The target is a carrier domain-containing protein from Saccharothrix.

Target sequence: MSSAKAVVGSILTGEFRIRPEDMKPGATLADLNIDSLTVVELIEAVGQELGVRISEHEVTQWHTIPDLVATVEAKLAQRSAEPGR

Starting nanobody, numbered sequentially along the chain: QVQLVESGGGLVQAGGSLRLSCAASGYTFSINVMGWFRQAPGKEREGVAAMYLSSGRTLYADSVKGRFTISRDKGKNTVYLQMDSLKPEDTATYYCAASERRYVISQADHWGQGTQVTVSS

The two are predicted to dock like this:
Amino acid sequence: MSSAKAVVGSILTGEFRIRPEDMKPGATLADLNIDSLTVVELIEAVGQELGVRISEHEVTQWHTIPDLVATVEAKLAQRSAEPGR
Amino acid sequence: QVQLVESGGGLVQAGGSLRLSCAASGYTFSINVMGWFRQAPGKEREGVAAMYLSSGRTLYADSVKGRFTISRDKGKNTVYLQMDSLKPEDTATYYCAASERRYVISQADHWGQGTQVTVSS
Repeated sequence: MSSAKAVVGSILTGEFRIRPEDMKPGATLADLNIDSLTVVELIEAVGQELGVRISEHEVTQWHTIPDLVATVEAKLAQRSAEPGR
Repeated sequence: QVQLVESGGGLVQAGGSLRLSCAASGYTFSINVMGWFRQAPGKEREGVAAMYLSSGRTLYADSVKGRFTISRDKGKNTVYLQMDSLKPEDTATYYCAASERRYVISQADHWGQGTQVTVSS
């Protein structure tokens, strides 16, 4: 789903002012100077924008941007089948 | 134009507690988030805790979760950091930071002078 990737990218470049040239293939969030507190801020911003709840246990600073996008996509898929228990 | 003044640092034994405070003054109208950072000698500055002033939502670094609590004085731009179960690795200079944007780490526009916290074993 391309909307998750687009939203994550927009937030990283717009809100967190990450330069597009620094977003290299395989770069971790830590490589972009995103520490453990900033990861929590990032997933909060993404979650608010997309209407999903992303746990700080699911994303760490050692993940890459594609890892984050994959996590968001999984949460979006779960949203339509939200468990009632 | 915004001044941040930290206080409450000091020397404490491991397992002990300290409470830091940060008073924001000046043109504080557009401050949206306040937080705490720390830097030990020879290490990079790291984020510790943040609070969104409008909602009261709080965020914590992994290393301090469950031990540190950020709070605020109602009606004023004063935030506190309650530090419990302190460990020697918590030894650092602690800085208050404030941002006019939504996120402290990427947009901290104002910084305090820092207050030393030393945790002895």

Every structure and binding outcome described here was computed, and none was measured.

## Step 1: Arg101→Tyr

Arg101→Tyr, in the binder's CDR3, was predicted to leave binding about the same. Neither the starting design nor this variant, with an aromatic ring in place of a positive charge, could be placed reliably on the target. The starting design remained the incumbent.

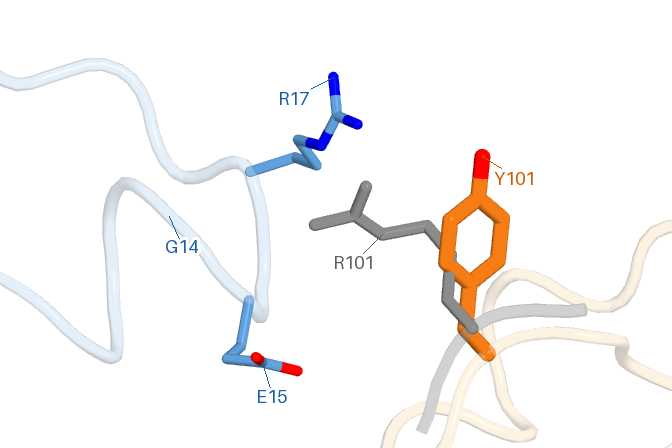
Arg101→Tyr with target Gly14, Glu15 and Arg17; close-ups show the old side chain in gray, the new one in orange and target residues in blue. Dashes in these pictures mark polar contacts in a single prediction; the discussion ignores those that don't recur across predictions.

## Step 2: Tyr52→Asn

Tyr52→Asn, in CDR2, made no appreciable difference to predicted binding. With a small amide replacing the ring, the binding position was still uncertain, and the mutation was not kept.

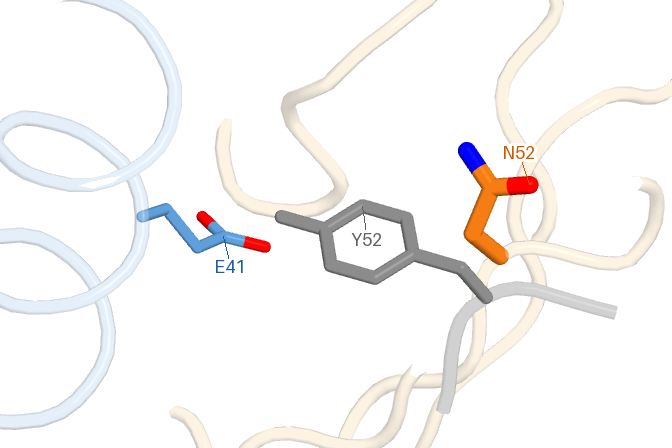
Tyr52→Asn with target Glu41.

## Step 3: Ala50→Leu + Tyr103→Ala

The variant with Ala50→Leu + Tyr103→Ala was expected to be a weaker binder and was dropped. It added bulk in CDR2 and removed a ring from CDR3, but there were no dependable contacts to show which mattered.

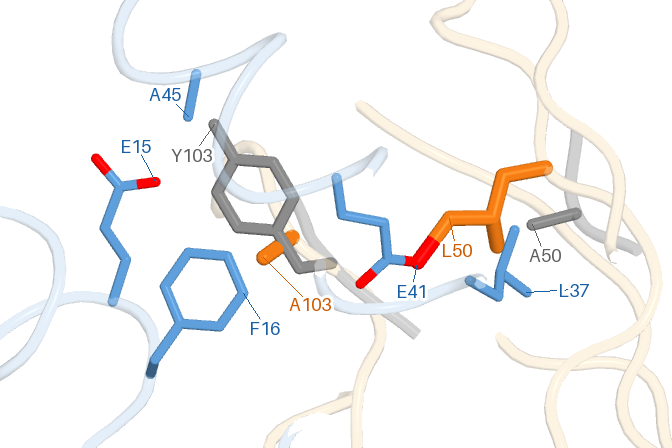
Tyr103→Ala + Ala50→Leu with target Glu15, Phe16, Leu37, Glu41 and Ala45.

## Step 4: Arg57→Met

With Arg57→Met, predicted binding was essentially unchanged. Removing this CDR2 charge left the binder's placement unresolved, and the incumbent stayed.

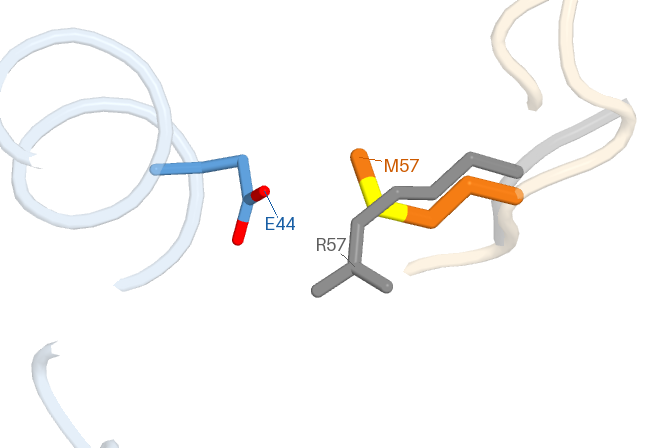
Arg57→Met with target Glu44.

## Step 5: Tyr103→Glu + Ser106→Pro

Tyr103→Glu + Ser106→Pro was predicted to impair binding and was not kept. An added acid might suit this glutamate-rich target poorly, and proline restricts the CDR3 backbone, but no reliable complex supported either explanation.

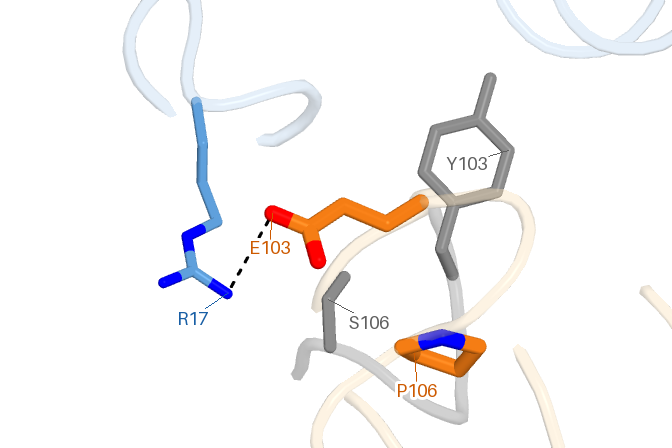
Tyr103→Glu + Ser106→Pro with target Arg17, the old binder overlaid on the new pose.

## Step 6: Tyr52→Asn + Arg101→Asp + Ile105→Arg

The Tyr52→Asn + Arg101→Asp + Ile105→Arg variant was predicted to bind more weakly and was discarded. Asn52 alone had been neutral, which cast suspicion on the charge changes in CDR3, although the placement was again too uncertain to interpret.

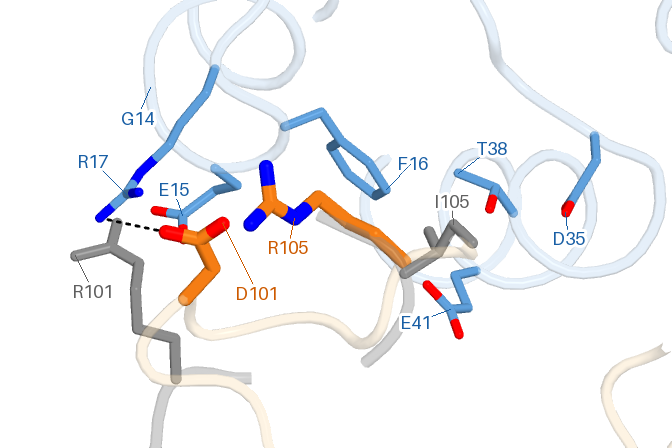
Ile105→Arg + Arg101→Asp with target Gly14, Glu15, Phe16, Arg17, Asp35, Thr38 and Glu41.

## Step 7: Thr28→Ile + Tyr52→Arg

Thr28→Ile + Tyr52→Arg was predicted to improve binding, and this design became the incumbent. The binder now had a defined position on the target. Ile28, in CDR1, made no consistent contact, while Arg52, in CDR2, grazed target Gln48. Extra positive charge may have suited the acidic helix bearing target Glu41 and Glu44, but such sparse contacts did not explain the gain or assign it to either mutation.

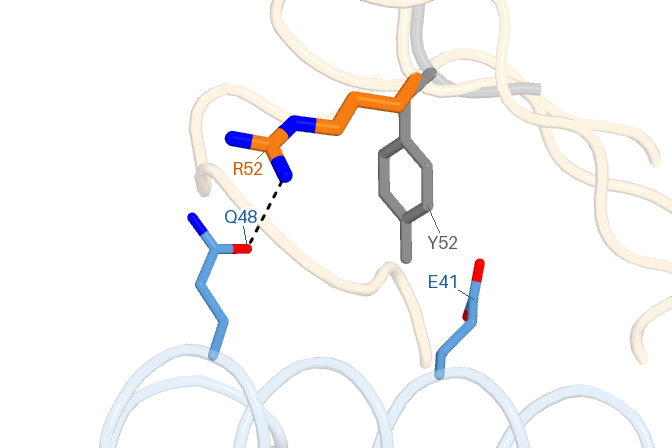
Tyr52→Arg with target Glu41 and Gln48.

## Step 8: Arg101→Trp + Val104→Ser + Ser106→Leu

Arg101→Trp + Val104→Ser + Ser106→Leu was expected to give a much weaker binder and was rejected. In the incumbent, Arg101 hydrogen-bonded to the backbone of target Gly14 and formed a salt bridge with target Glu15, while lying near the like charge of target Arg17. Val104 rested against target Phe16, and Ser106 brushed target Thr38. The variant lost its defined position, and any of these CDR3 changes could have contributed.

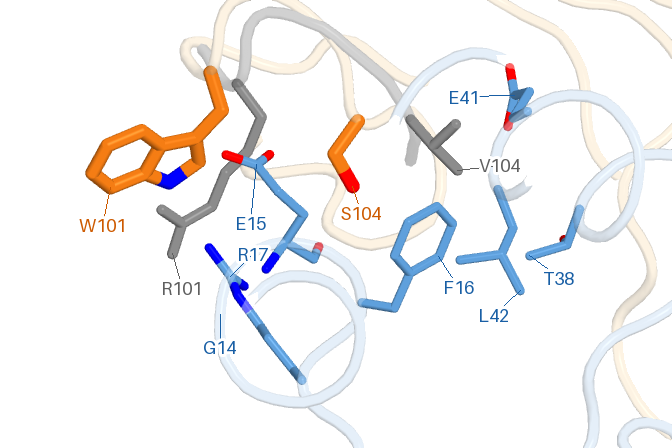
Arg101→Trp + Val104→Ser overlaid on the earlier pose, with target Gly14, Glu15, Phe16, Arg17, Thr38, Glu41 and Leu42.

## Step 9: Arg101→Asn

With Arg101→Asn, the design was predicted to bind more tightly and became the incumbent. Asn101 had no lasting target contact, so the bonds to target Gly14 and Glu15 disappeared along with the close approach to target Arg17. Relief of charge repulsion may have outweighed the lost bonds in this particular version of the loop.

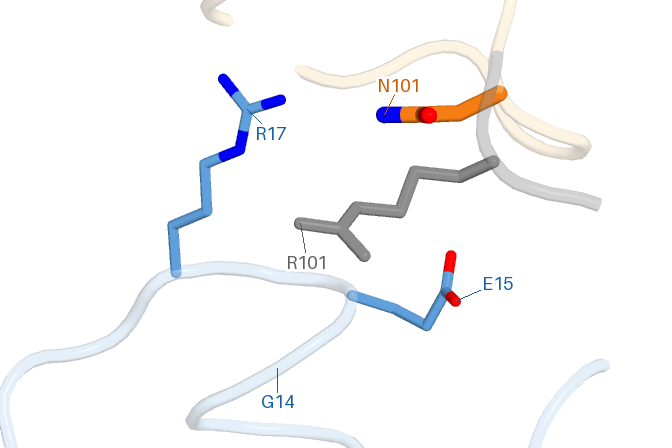
Arg101→Asn with target Gly14, Glu15 and Arg17.

## Step 10: Leu59→Tyr + Asn101→Arg + Tyr103→Ala

Leu59→Tyr + Asn101→Arg + Tyr103→Ala was predicted to impair binding severely and was dropped. Leu59, in CDR2, had lain against target Val40 and Glu41, while Tyr103 had covered target Ala45 and hydrogen-bonded to target Gln48. The variant could not be placed reliably. Alanine can supply neither tyrosine's broad surface nor its hydroxyl, making it a plausible but unisolated cause, especially as the step also undid the favorable Asn101.

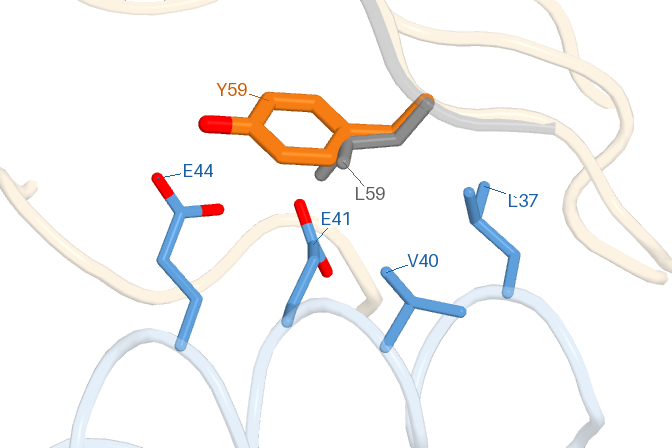
Leu59→Tyr overlaid on the earlier pose, with target Leu37, Val40, Glu41 and Glu44.

## Step 11: Tyr103→Asp + Val104→Pro + Ile105→Pro

The variant carrying Tyr103→Asp + Val104→Pro + Ile105→Pro was expected to be a far weaker binder and was discarded. It gave up the Tyr103 contacts and the light touches of Val104 and Ile105 on target Glu41, and no clear binding position remained. An acid facing an acidic helix and consecutive prolines stiffening CDR3 were both possible causes.

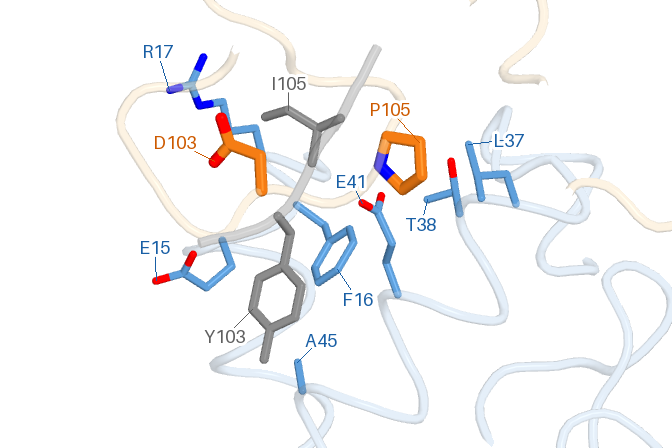
Tyr103→Asp + Ile105→Pro overlaid on the earlier pose, with target Glu15, Phe16, Arg17, Leu37, Thr38, Glu41 and Ala45.

## Step 12: Val104→Pro

Val104→Pro alone was predicted to weaken binding sharply and was not kept. Valine had only skimmed target Glu41, yet the complex became uncertain without it. This suggested an effect on loop shape: proline restricts the backbone and lacks an amide hydrogen, which the incumbent's CDR3 may not have accommodated.

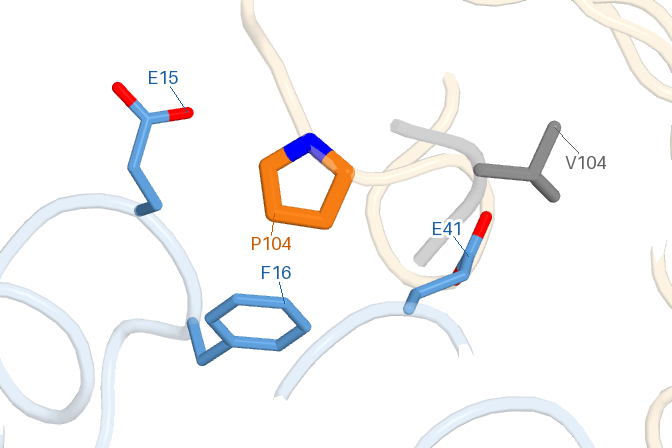
Val104→Pro overlaid on the earlier pose, with target Glu15, Phe16 and Glu41.

## Step 13: Leu59→Tyr

The Leu59→Tyr variant was predicted to bind more weakly, so leucine stayed. Tyrosine kept the contacts with target Val40 and Glu41 and extended to target Glu44, while binder Arg52 gained a hydrogen bond to target Gln48. The added contacts did not explain the loss, though the larger ring may have fitted the helix less well.

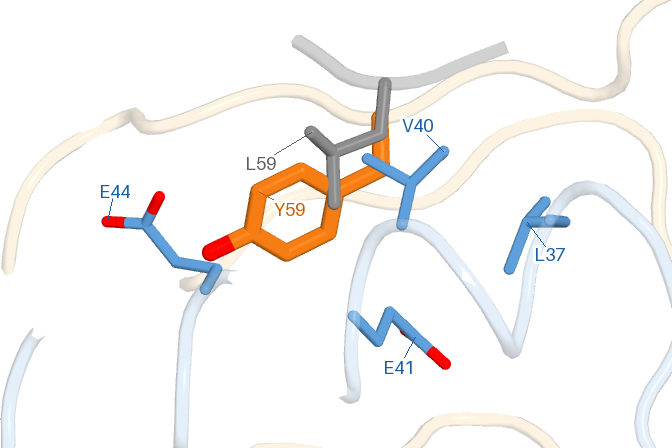
Leu59→Tyr with target Leu37, Val40, Glu41 and Glu44.

## Step 14: Ile28→Thr + Glu100→Asp + Val104→Ile

Ile28→Thr + Glu100→Asp + Val104→Ile left predicted binding roughly level, and the incumbent stayed. Binder positions 28 and 100 had no persistent target contact before or after. Ile104 settled against target Glu15 and Phe16, where valine had only grazed target Glu41, but the combination brought no net benefit.

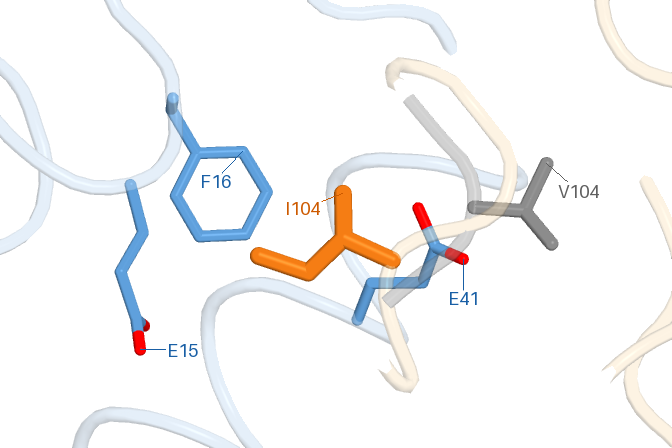
Val104→Ile with target Glu15, Phe16 and Glu41.

## Step 15: Leu59→Ser

Leu59→Ser was expected to make a weaker binder and was rejected. Serine still met target Val40 but no longer reached target Glu41. Binder Asn101 gained a hydrogen bond to target Glu15, while the backbone of framework Gly47 lost one to target Asp35. Together with step 13, this suggested that position 59 suits a medium-sized aliphatic side chain.

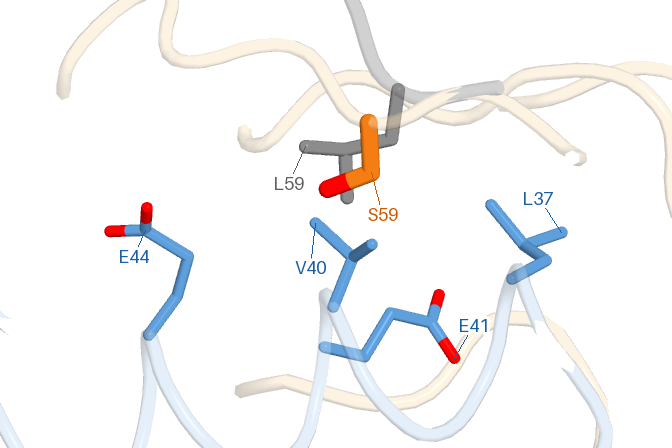
Leu59→Ser with target Leu37, Val40, Glu41 and Glu44.

## Step 16: Val104→Ile + Ile105→Ser

Predicted binding hardly moved with Val104→Ile + Ile105→Ser, and neither was adopted. The Ile104 backbone hydrogen-bonded to target Glu41, and Ser105 lightly touched target Phe16 and Thr38 instead of Glu41. Elsewhere, binder Arg52 formed a salt bridge with target Glu41, binder Tyr103 met target Phe16, and the binder's Gln107 backbone hydrogen-bonded to target Arg17. Why these additions brought no gain was unclear.

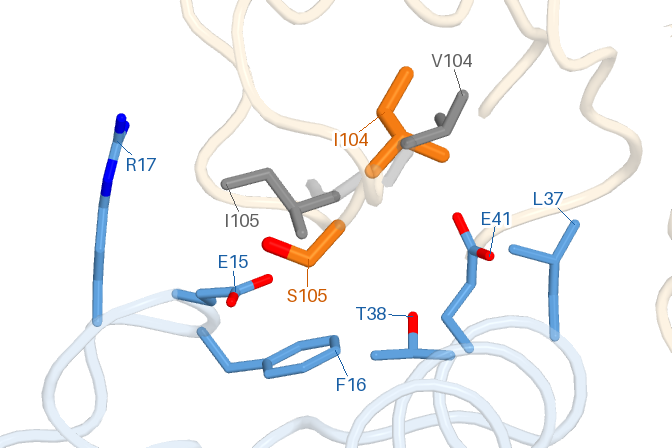
Val104→Ile + Ile105→Ser with target Glu15, Phe16, Arg17, Leu37, Thr38 and Glu41.

## Step 17: Val104→Asn

Val104→Asn was predicted to impair binding greatly and was dropped. Valine's light contact with target Glu41 gave way to an unresolved complex. Since isoleucine had been tolerated, nonpolar character probably mattered here, although step 12 showed that it was not sufficient.

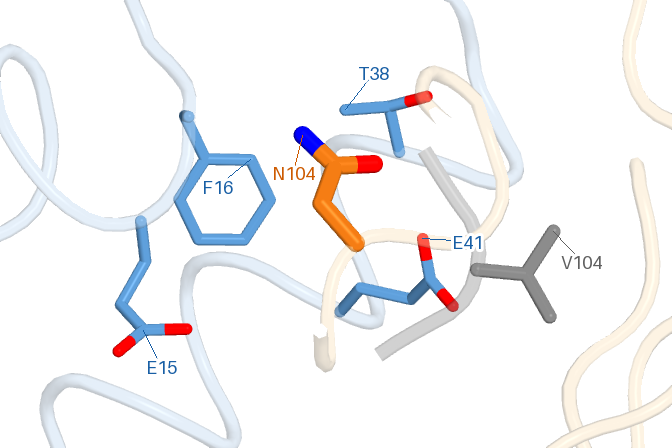
Val104→Asn overlaid on the earlier pose, with target Glu15, Phe16, Thr38 and Glu41.

## Step 18: Arg102→Ser

With Arg102→Ser, the design was expected to be a much weaker binder, so arginine stayed. This CDR3 residue had been in only marginal contact with target Glu15 and Gln48, yet the serine variant had no dependable placement. Those contacts understated its apparent role, which may have been to attract the acidic surface or support the loop.

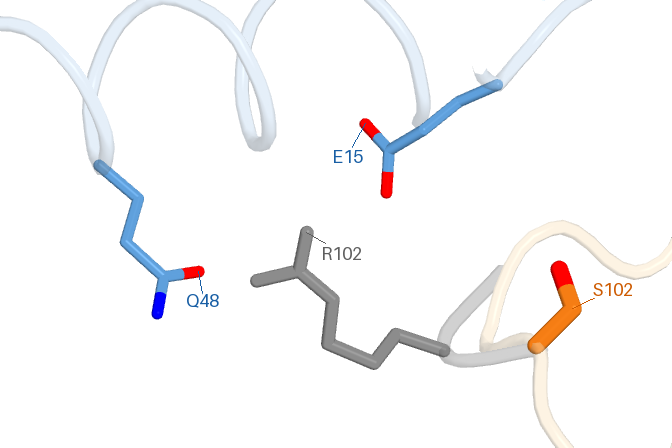
Arg102→Ser with target Glu15 and Gln48.

## Step 19: Asn101→Arg + Val104→Pro + Gln107→Leu

The Asn101→Arg + Val104→Pro + Gln107→Leu variant was predicted to bind far more tightly and became the incumbent. Pro104 sat against target Phe16, where valine had only brushed target Glu41, and binder Tyr103 also reached Phe16. Leu107 lay along target Arg17, which glutamine had scarcely touched, plausibly using the arginine's aliphatic stem. Arg101 again brought a like charge near target Arg17.

Proline alone had been very unfavorable in step 12, and arginine had fared worse than asparagine in step 9. The mutations therefore seem to have worked together, perhaps by reshaping CDR3, and none can be credited alone.

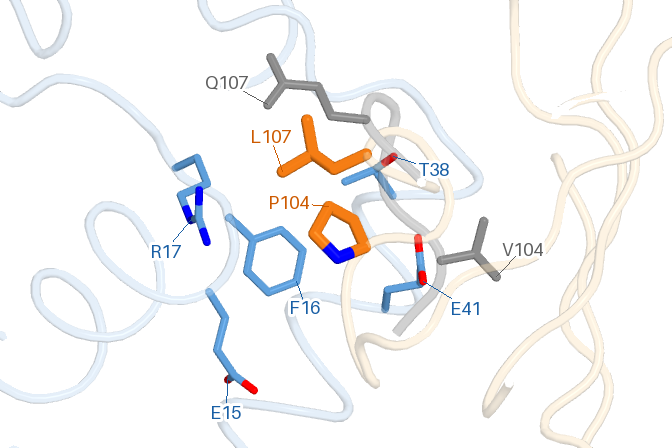
Val104→Pro + Gln107→Leu with target Glu15, Phe16, Arg17, Thr38 and Glu41.

## The final design

The step 19 design was the best overall and was expected to be a far stronger binder than the start, with a confidently modelled interface. It carried Thr28→Ile + Tyr52→Arg + Val104→Pro + Gln107→Leu, with position 101 back at its original arginine.

Final sequence: QVQLVESGGGLVQAGGSLRLSCAASGYIFSINVMGWFRQAPGKEREGVAAMRLSSGRTLYADSVKGRFTISRDKGKNTVYLQMDSLKPEDTATYYCAASERRYPISLADHWGQGTQVTVSS

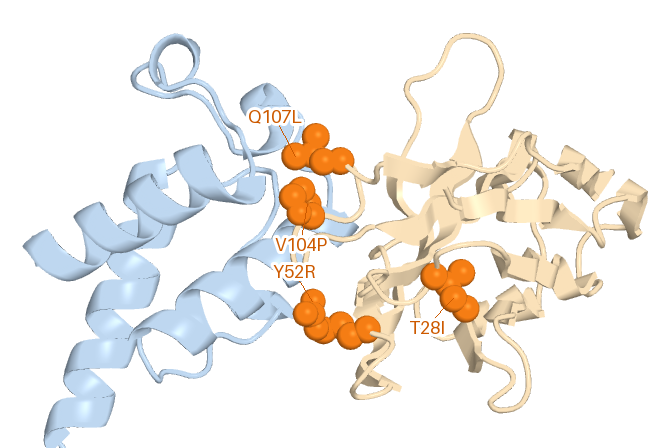
The whole final complex, with the target in pale blue, the binder in pale orange and side chains that differ from the start as orange spheres.

## What the predictions favor

The predictions favor nonpolar cover for target Phe16 and the neighboring helix face. Binder Tyr103 spanned target Phe16, Glu41, Glu44 and Ala45 and hydrogen-bonded to target Gln48. Every variant replacing it fared worse, though always alongside other mutations. Binder Pro104 and Leu107 covered target Phe16 and Arg17 respectively, and binder Leu59, against target Val40, outperformed both tyrosine and serine.

Around this core, they favor basic side chains facing the target's acids: binder Arg102 with target Glu15, Arg57 with target Glu44, and framework Lys65 with target Glu56. Only Arg102 was tested in a well-defined complex. Backbone hydrogen bonds completed the modelled interface, linking binder Gly47, Asp62 and Ile105 to target Asp35, Ser36 and Glu41 respectively.

They disfavor serine at binder position 102, asparagine at 104, and removing the ring at 103. Proline at 104 was favored only together with Arg101 and Leu107, and whether Arg101 near target Arg17 was a liability seemed to depend on the rest of the loop. Extra contacts alone were a poor guide to predicted binding.